Q: The target is N-alpha-acetyltransferase daf-31: MNIRCARVDDLMSMQNANLMCLPENYQMKYYFYHALSWPQLSYIAEDHKGNVVGYVLAKMEEDPGEEPHGHITSLAVKRSYRRLGLANKMMDQTARAMVETYNAKYVSLHVRVSNRAALNLYKNTLKFEIVDTEPKYYADGEDAYAMRRDLAKWAEERNIEPADREAYTTAKTTDDKKKNRS

The starting minibinder is: SLEEYFEKIKKWWKENGFPLFRKIDLKDKRQVKDFMIVSRILIADAGDEEMMEVLEKMEREWEALQ

A model of the two together, with the target as the first chain:
């Protein structure tokens, strides 16, 4: 099994895996949006023939006044390839990329309250914490847990060097140009 | 120019609900190729003939610089 950063050419295979694994499905343009906006954050698991057997689709959130943070849009591993630690490995790579590329201080996600396997992975293995319950979050009316995981301490413990904030998160130069134009 | 066509297509992305949050480095061949390939798919799907002409001009100018 190989885990690598997703490329534009992988996105159709990622959508196919999503359709096979999850009820939350996305149009291809949303995959393209992720790949162009955050090319470093999405990962695939592939077998020895290069077939996509799992993926993580991830982005950075833009919330005014908050520290930089990531979001896991979708995570899946095909049923035949589960229990090999692939989800954990992909999430580790994505979290590292969020810190190194975008100075992320935490990452968030939503999970169905009924999804015991995913909840166990996020809470007990990946050390996410439940921070809210969002009623009727999913289209079928199921509630979601909103979960977060601190990345700053995690990265420090692993000697992961965060990105320089000025290189990626600041629009200071662009904002200064707009401010000067007015 | 190449930059003018890129900015028009980037604006089109925003108007269609997907603002790009970072600069694409026009010197990075992979980033530019990926941008043009994905934009062609989406513009064609939307049936936007005017923007397809802009993309084709961008593609010609980028090719000439290679």
């Amino acid at each position: 099994m190989n885990i690598r950063c997703a490329r534009v050419d992988d996105l159709m295979s990622m959508q196919n895996a999503n359709l096979m694994c999850l009820p939350e499905n996305y149009q291809m343009k949303y995959y393209f949006y992720h790949a162009l906006s955050w090319p470093q954050l999405s990962y695939i698991a592939e077998d020895h023939k290069g077939n996509v057997v799992g993926y993580v689709l991830a982005k950075m959130e833009e919330d005014p006044g908050e520290e930089p943070h990531g979001h896991i849009t979708s995570l899946a591993v095909k049923r035949s390839y589960r229990r090999l630690g692939l989800a954990n490995k992909m999430m580790d790579q994505t979290a590292r990329a969020m810190v190194e590329t975008y100075n992320a201080k935490y990452v968030s996600l939503h999970v169905r309250v009924s999804n015991r396997a995913a909840l166990n992975l996020y809470k007990n293995t990946l050390k996410f914490e439940i921070v809210d319950t969002e009623p009727k979050y999913y289209a079928d009316g199921e509630d979601a847990y909103a979960m977060r995981r601190d990345l700053a301490k995690w990265a420090e413990e692993r000697n992961i060097e965060p990105a320089d904030r000025e290189a990626y998160t600041t629009a200071k130069t662009t904002d200064d140009k707009k401010k000067n134009r007015s | 120019s190449l930059e003018e066509y890129f900015e028009k297509i980037k604006k089109w992305w925003k108007e269609n609900g997907f603002p790009l949050f970072r600069k694409i480095d026009l010197k990075d061949k992979r980033q530019v190729k990926d941008f043009m390939i994905v934009s062609r798919i989406l513009i064609a799907d939307a049936g936007d003939e005017e923007m397809m002409e802009v993309l084709e001009k961008m593609e010609r100018e980028w090719e000439a610089l290679q």

A: All structures and outcomes here are computed predictions, with no experimental check.

Q: The first design is F18L/D34N. In the binder, loop residue F18 lies against target K29, Y30 and Y33, and D34 in helix 2 touches target V8. What happens?

A: The model finds it about as likely to bind, so the parent sequence stays. L18 has no steady contact, while N34 keeps target V8 and hydrogen-bonds to the backbone of target A35. The pose shifts, and binder R22 gains a salt bridge with target E62. Gains and losses may cancel.

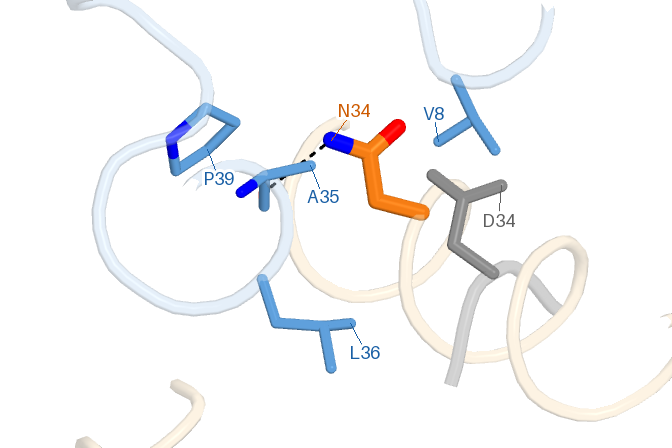
D34N near target V8, A35, L36 and P39, with the old side chain gray, the new one orange and the target blue. The close-ups each come from a single predicted structure, whose polar contacts are dashed; only those that persist from model to model count as bonds in the text.

Q: What about R22F/V38H? Loop residue R22 touches target Y102 and hydrogen-bonds to the S37 backbone, while V38 in helix 2 meets target V8, F32 and L36.

A: Binding is predicted to be less likely, and the model cannot place the binder reliably. Losing arginine's hydrogen bond or putting polar histidine against a hydrophobic patch could each be responsible.

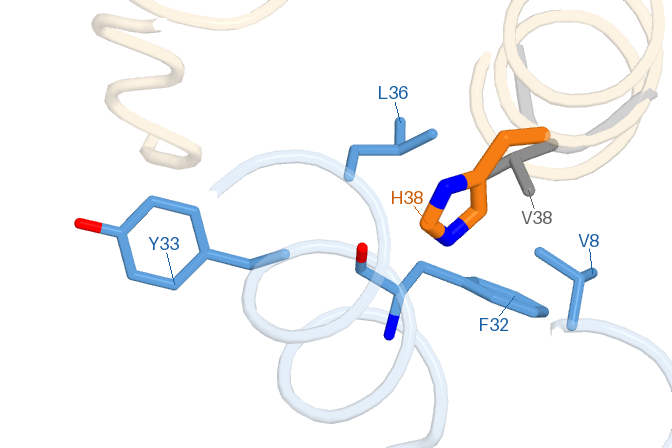
V38H, overlaid on the parent's pose, with target V8, F32, Y33 and L36.

Q: And F21K/R30Q? F21 in the loop contacts target Y33, W38 and E62, and R30 in helix 2 sits near target R7.

A: This design is far more likely to bind, by the model, and becomes the parent sequence. K21 keeps target Y33 and W38, makes a backbone hydrogen bond to S37, and forms salt bridges with E62 and D176. Q30 has no steady contact but removes a positive charge near target R7. Better charge matching at either site could explain the gain.

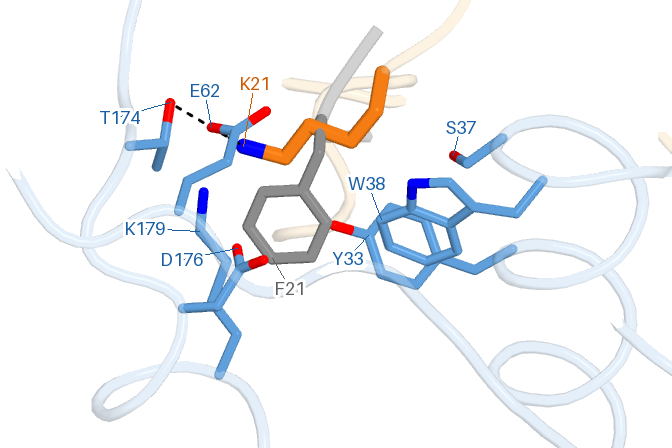
F21K with target Y33, S37, W38, E62 and D176.

Q: Binder D34 rests against target V8. How does D34W fare?

A: The predicted chance of binding drops sharply, and no dependable pose emerges. Tryptophan may be too large or too hydrophobic for this spot on helix 2.

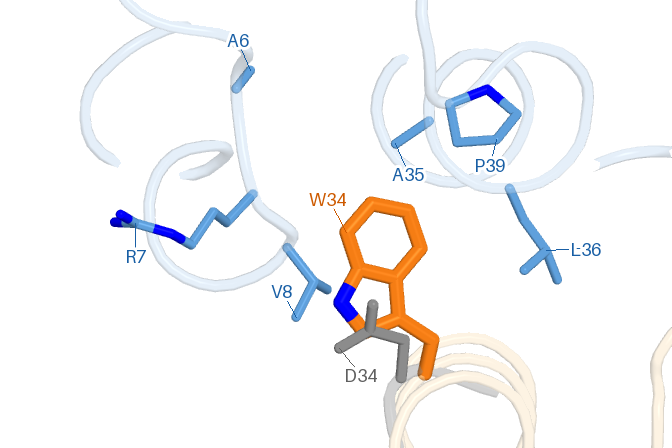
D34W with target R7, V8, A35, L36 and P39.

Q: W13 in helix 1 touches target F32, Y33 and L36. What does W13M do?

A: It makes binding more likely in the model and is carried forward. M13 only grazes target L36, but the pose shifts: binder P19 gains a backbone hydrogen bond to target Y33, and binder D45 a salt bridge with target K29. A slimmer, flexible side chain may let the binder settle differently.

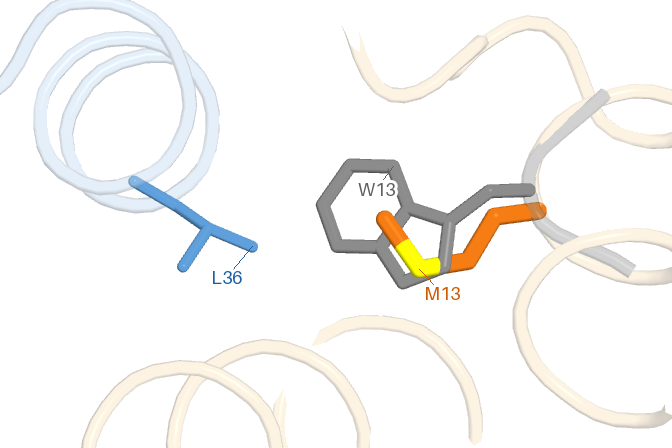
W13M beside target L36, with the old binder overlaid on the new pose.

Q: F35 in helix 2 leans on target L36. What comes of F35L?

A: The model rates it far less likely to bind, so F35 stays. Leucine still touches target L36, leaving the drop unexplained by the contacts.

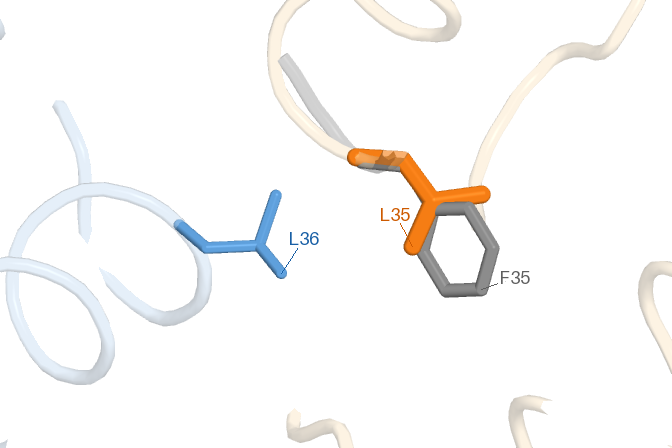
F35L beside target L36, with the old binder overlaid on the new pose.

Q: L20R/F35N changes a loop residue and a helix 2 residue that both contact target L36. What is the result?

A: Predicted binding becomes much less likely, with no reliable placement. Both mutations put polar groups beside a target leucine, probably costing hydrophobic packing, though their effects cannot be separated.

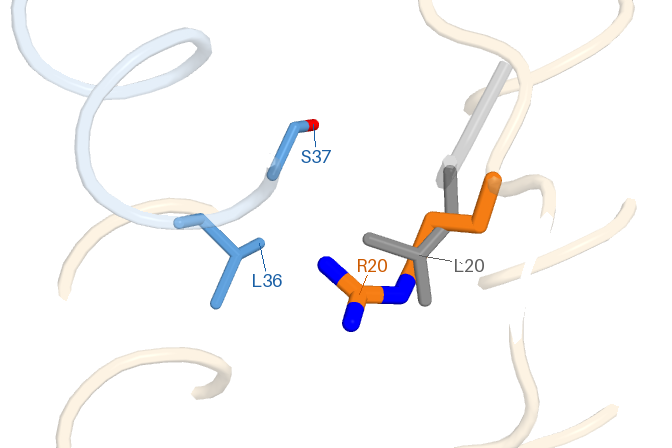
L20R, overlaid on the parent's pose, with target L36 and S37.

Q: How about F6Y/F18V? F6 in helix 1 has no steady target contact, and F18 lies against target K29, Y30 and Y33.

A: The design is more likely to bind, by the model, and becomes the parent sequence. Y6 makes no steady contact either, while V18 touches target K29, F32 and Y33. In the shifted pose, binder N16 gains a backbone hydrogen bond to target K29, and binder M13 packs against target L36. Compact valine may let its neighbors approach, but Y6 could also contribute.

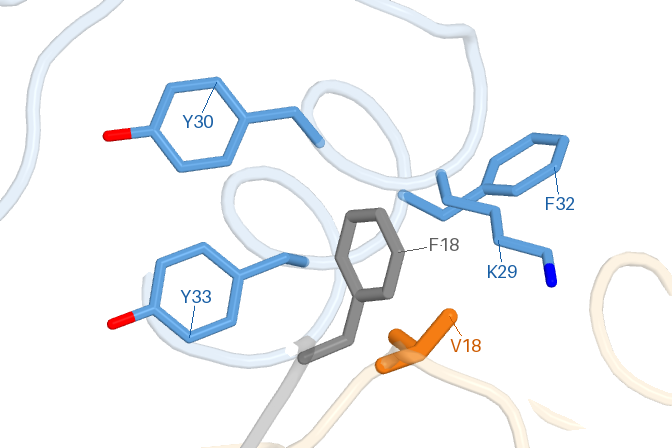
F18V with target K29, Y30, F32 and Y33.

Q: Binder K21 now touches target Y33 and W38 and hydrogen-bonds to S37, while binder D34 meets target V8. What about K21W/D34W?

A: By the model, it is far less likely to bind. The pose shifts, with W21 keeping the backbone hydrogen bond and touching target W38, M60 and Y102, and W34 touching target R7, V8 and P39. D34W was already unfavorable alone, and losing lysine's charge may add to the cost.

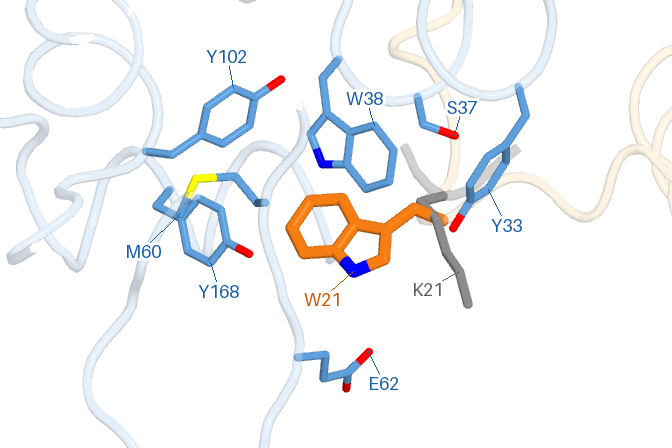
K21W with target Y33, S37, W38, M60, E62 and Y102.

Q: Binder R22 lies against target S37 and Y102. What does R22A change?

A: It lowers the predicted likelihood of binding, so R22 stays. Alanine just brushes target S37 and seems too short to replace arginine's contacts.

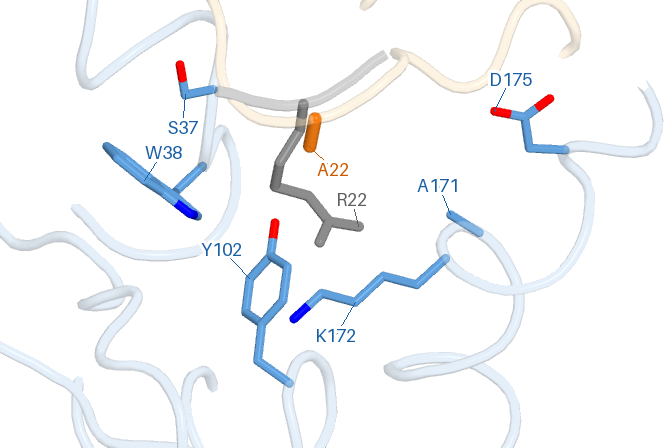
R22A with target S37, W38 and Y102.

Q: And K23E/Q31D? K23 in the loop touches target T174, and Q31 in helix 2 touches target P39.

A: Binding becomes more likely in the model, and both mutations join the parent sequence. Neither new residue has a steady contact, so the benefit may be indirect. As the pose shifts, binder K21 regains its salt bridge with target E62, and binder R22 hydrogen-bonds to the backbone of target L36.

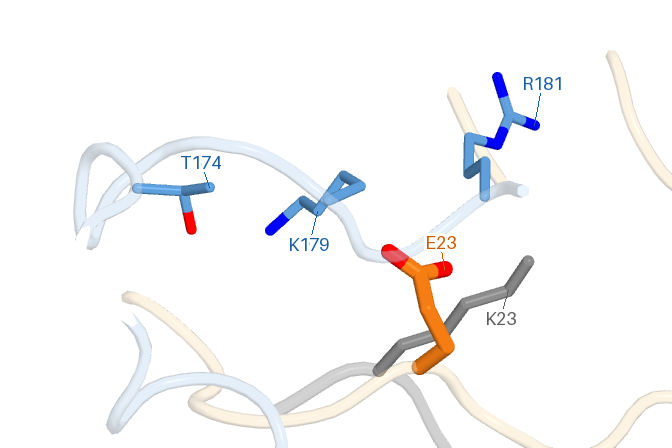
K23E with target T174, K179 and R181.

Q: E7 in helix 1 makes no steady contact, and I41 in helix 2 meets target F32. How does E7Y/I41V compare?

A: The modelled chance of binding is essentially unchanged, and the parent sequence is kept. Y7 finds no steady partner, and V41 still reaches target F32, so the shorter side chain appears sufficient.

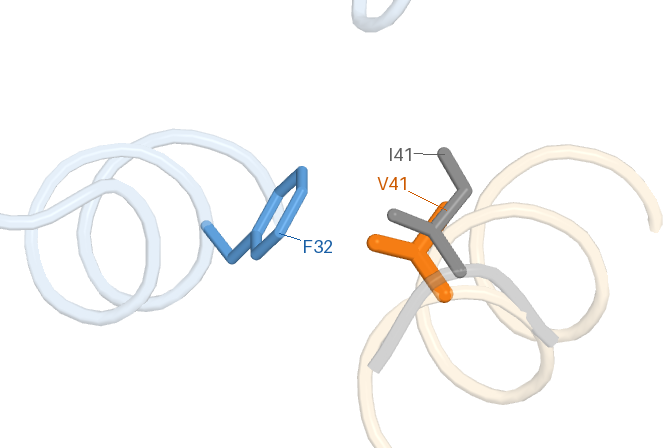
I41V beside target F32.

Q: What about D34I/V38I? Both binder positions touch target V8, and V38 also meets target F32 and L36.

A: The model makes this design much less likely to bind. I34 spreads over target V8, F32, A35 and L36, while I38 moves to target F32 and Y33. Binder M13 loses target L36, and binder N16 and V18 lose contacts with target K29. The added hydrophobic bulk may pull the binder out of position.

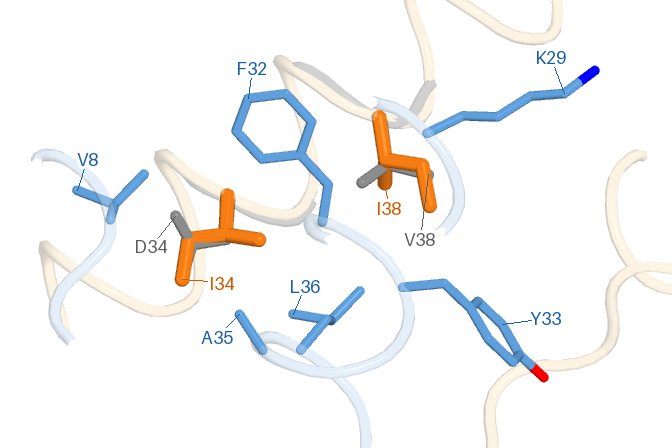
D34I/V38I with target V8, K29, F32, Y33, A35 and L36, the old binder overlaid on the new pose.

Q: Binder R22 hydrogen-bonds to the backbone of target L36 and touches S37 and P39. What happens with R22I?

A: The predicted likelihood of binding falls steeply, and the pose is uncertain. Isoleucine's side chain cannot donate that hydrogen bond, and its branched shape may fit the loop poorly.

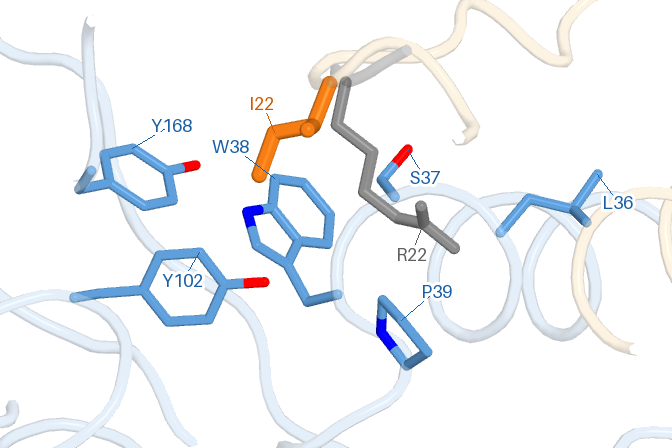
R22I with target L36, S37, W38 and P39.

Q: And K21P/R22Y? Binder K21 contacts target Y33, S37, W38 and E62, and binder R22 contacts target L36, S37 and P39.

A: It is far less likely to bind, by the model, which finds no convincing pose. The pair removes two positive charges, and proline restricts the backbone and lacks an amide hydrogen. Any of these changes could disrupt the loop's polar contacts.

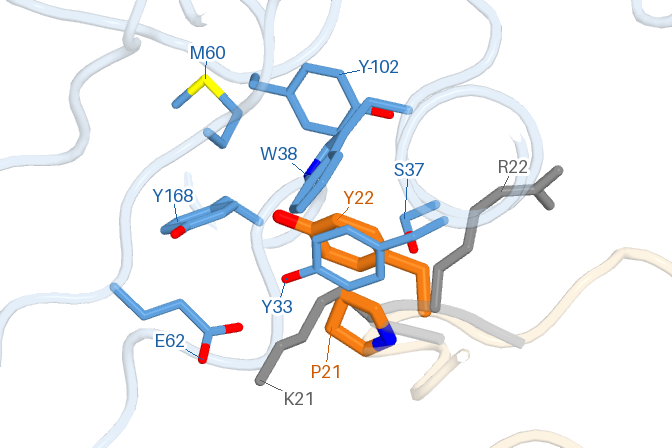
K21P/R22Y, overlaid on the parent's pose, with target Y33, S37, W38, E62 and Y102.

Q: Which design comes out best overall?

A: The one carrying F6Y/W13M/F18V/F21K/K23E/R30Q/Q31D. It has a confidently predicted interface and is far more likely to bind than the start, by the model.

Its sequence is: SLEEYYEKIKKWMKENGVPLKREIDLKDKQDVKDFMIVSRILIADAGDEEMMEVLEKMEREWEALQ

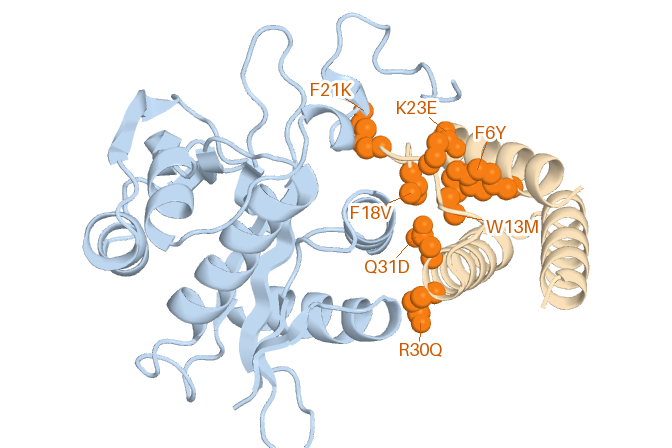
The final complex, with the target pale blue, the binder pale orange and side chains that differ from the start as orange spheres.

Q: What does this target want from a binder?

A: The predictions favor modestly sized hydrophobic side chains over target V8, F32, Y33 and L36, supplied by binder M13, V18, P19, L20, V38, I41 and L42. They also prefer phenylalanine to leucine at binder position 35, for unclear reasons.

In the binder's loop they favor long, positive side chains: K21 lying along target Y33 and W38 and pairing with E62, and R22 reaching the backbone of target L36. A neutral residue at binder position 30 and acidic ones at 23 and 31 accompany gains, though none is tested alone.

The predictions argue against replacing binder R22 or putting a large hydrophobic residue at position 34, where small, polar aspartate or asparagine is tolerated. Less certainly, since the evidence comes from paired mutations, they disfavor polar residues at binder positions 20 and 35 and residues larger than valine at 38.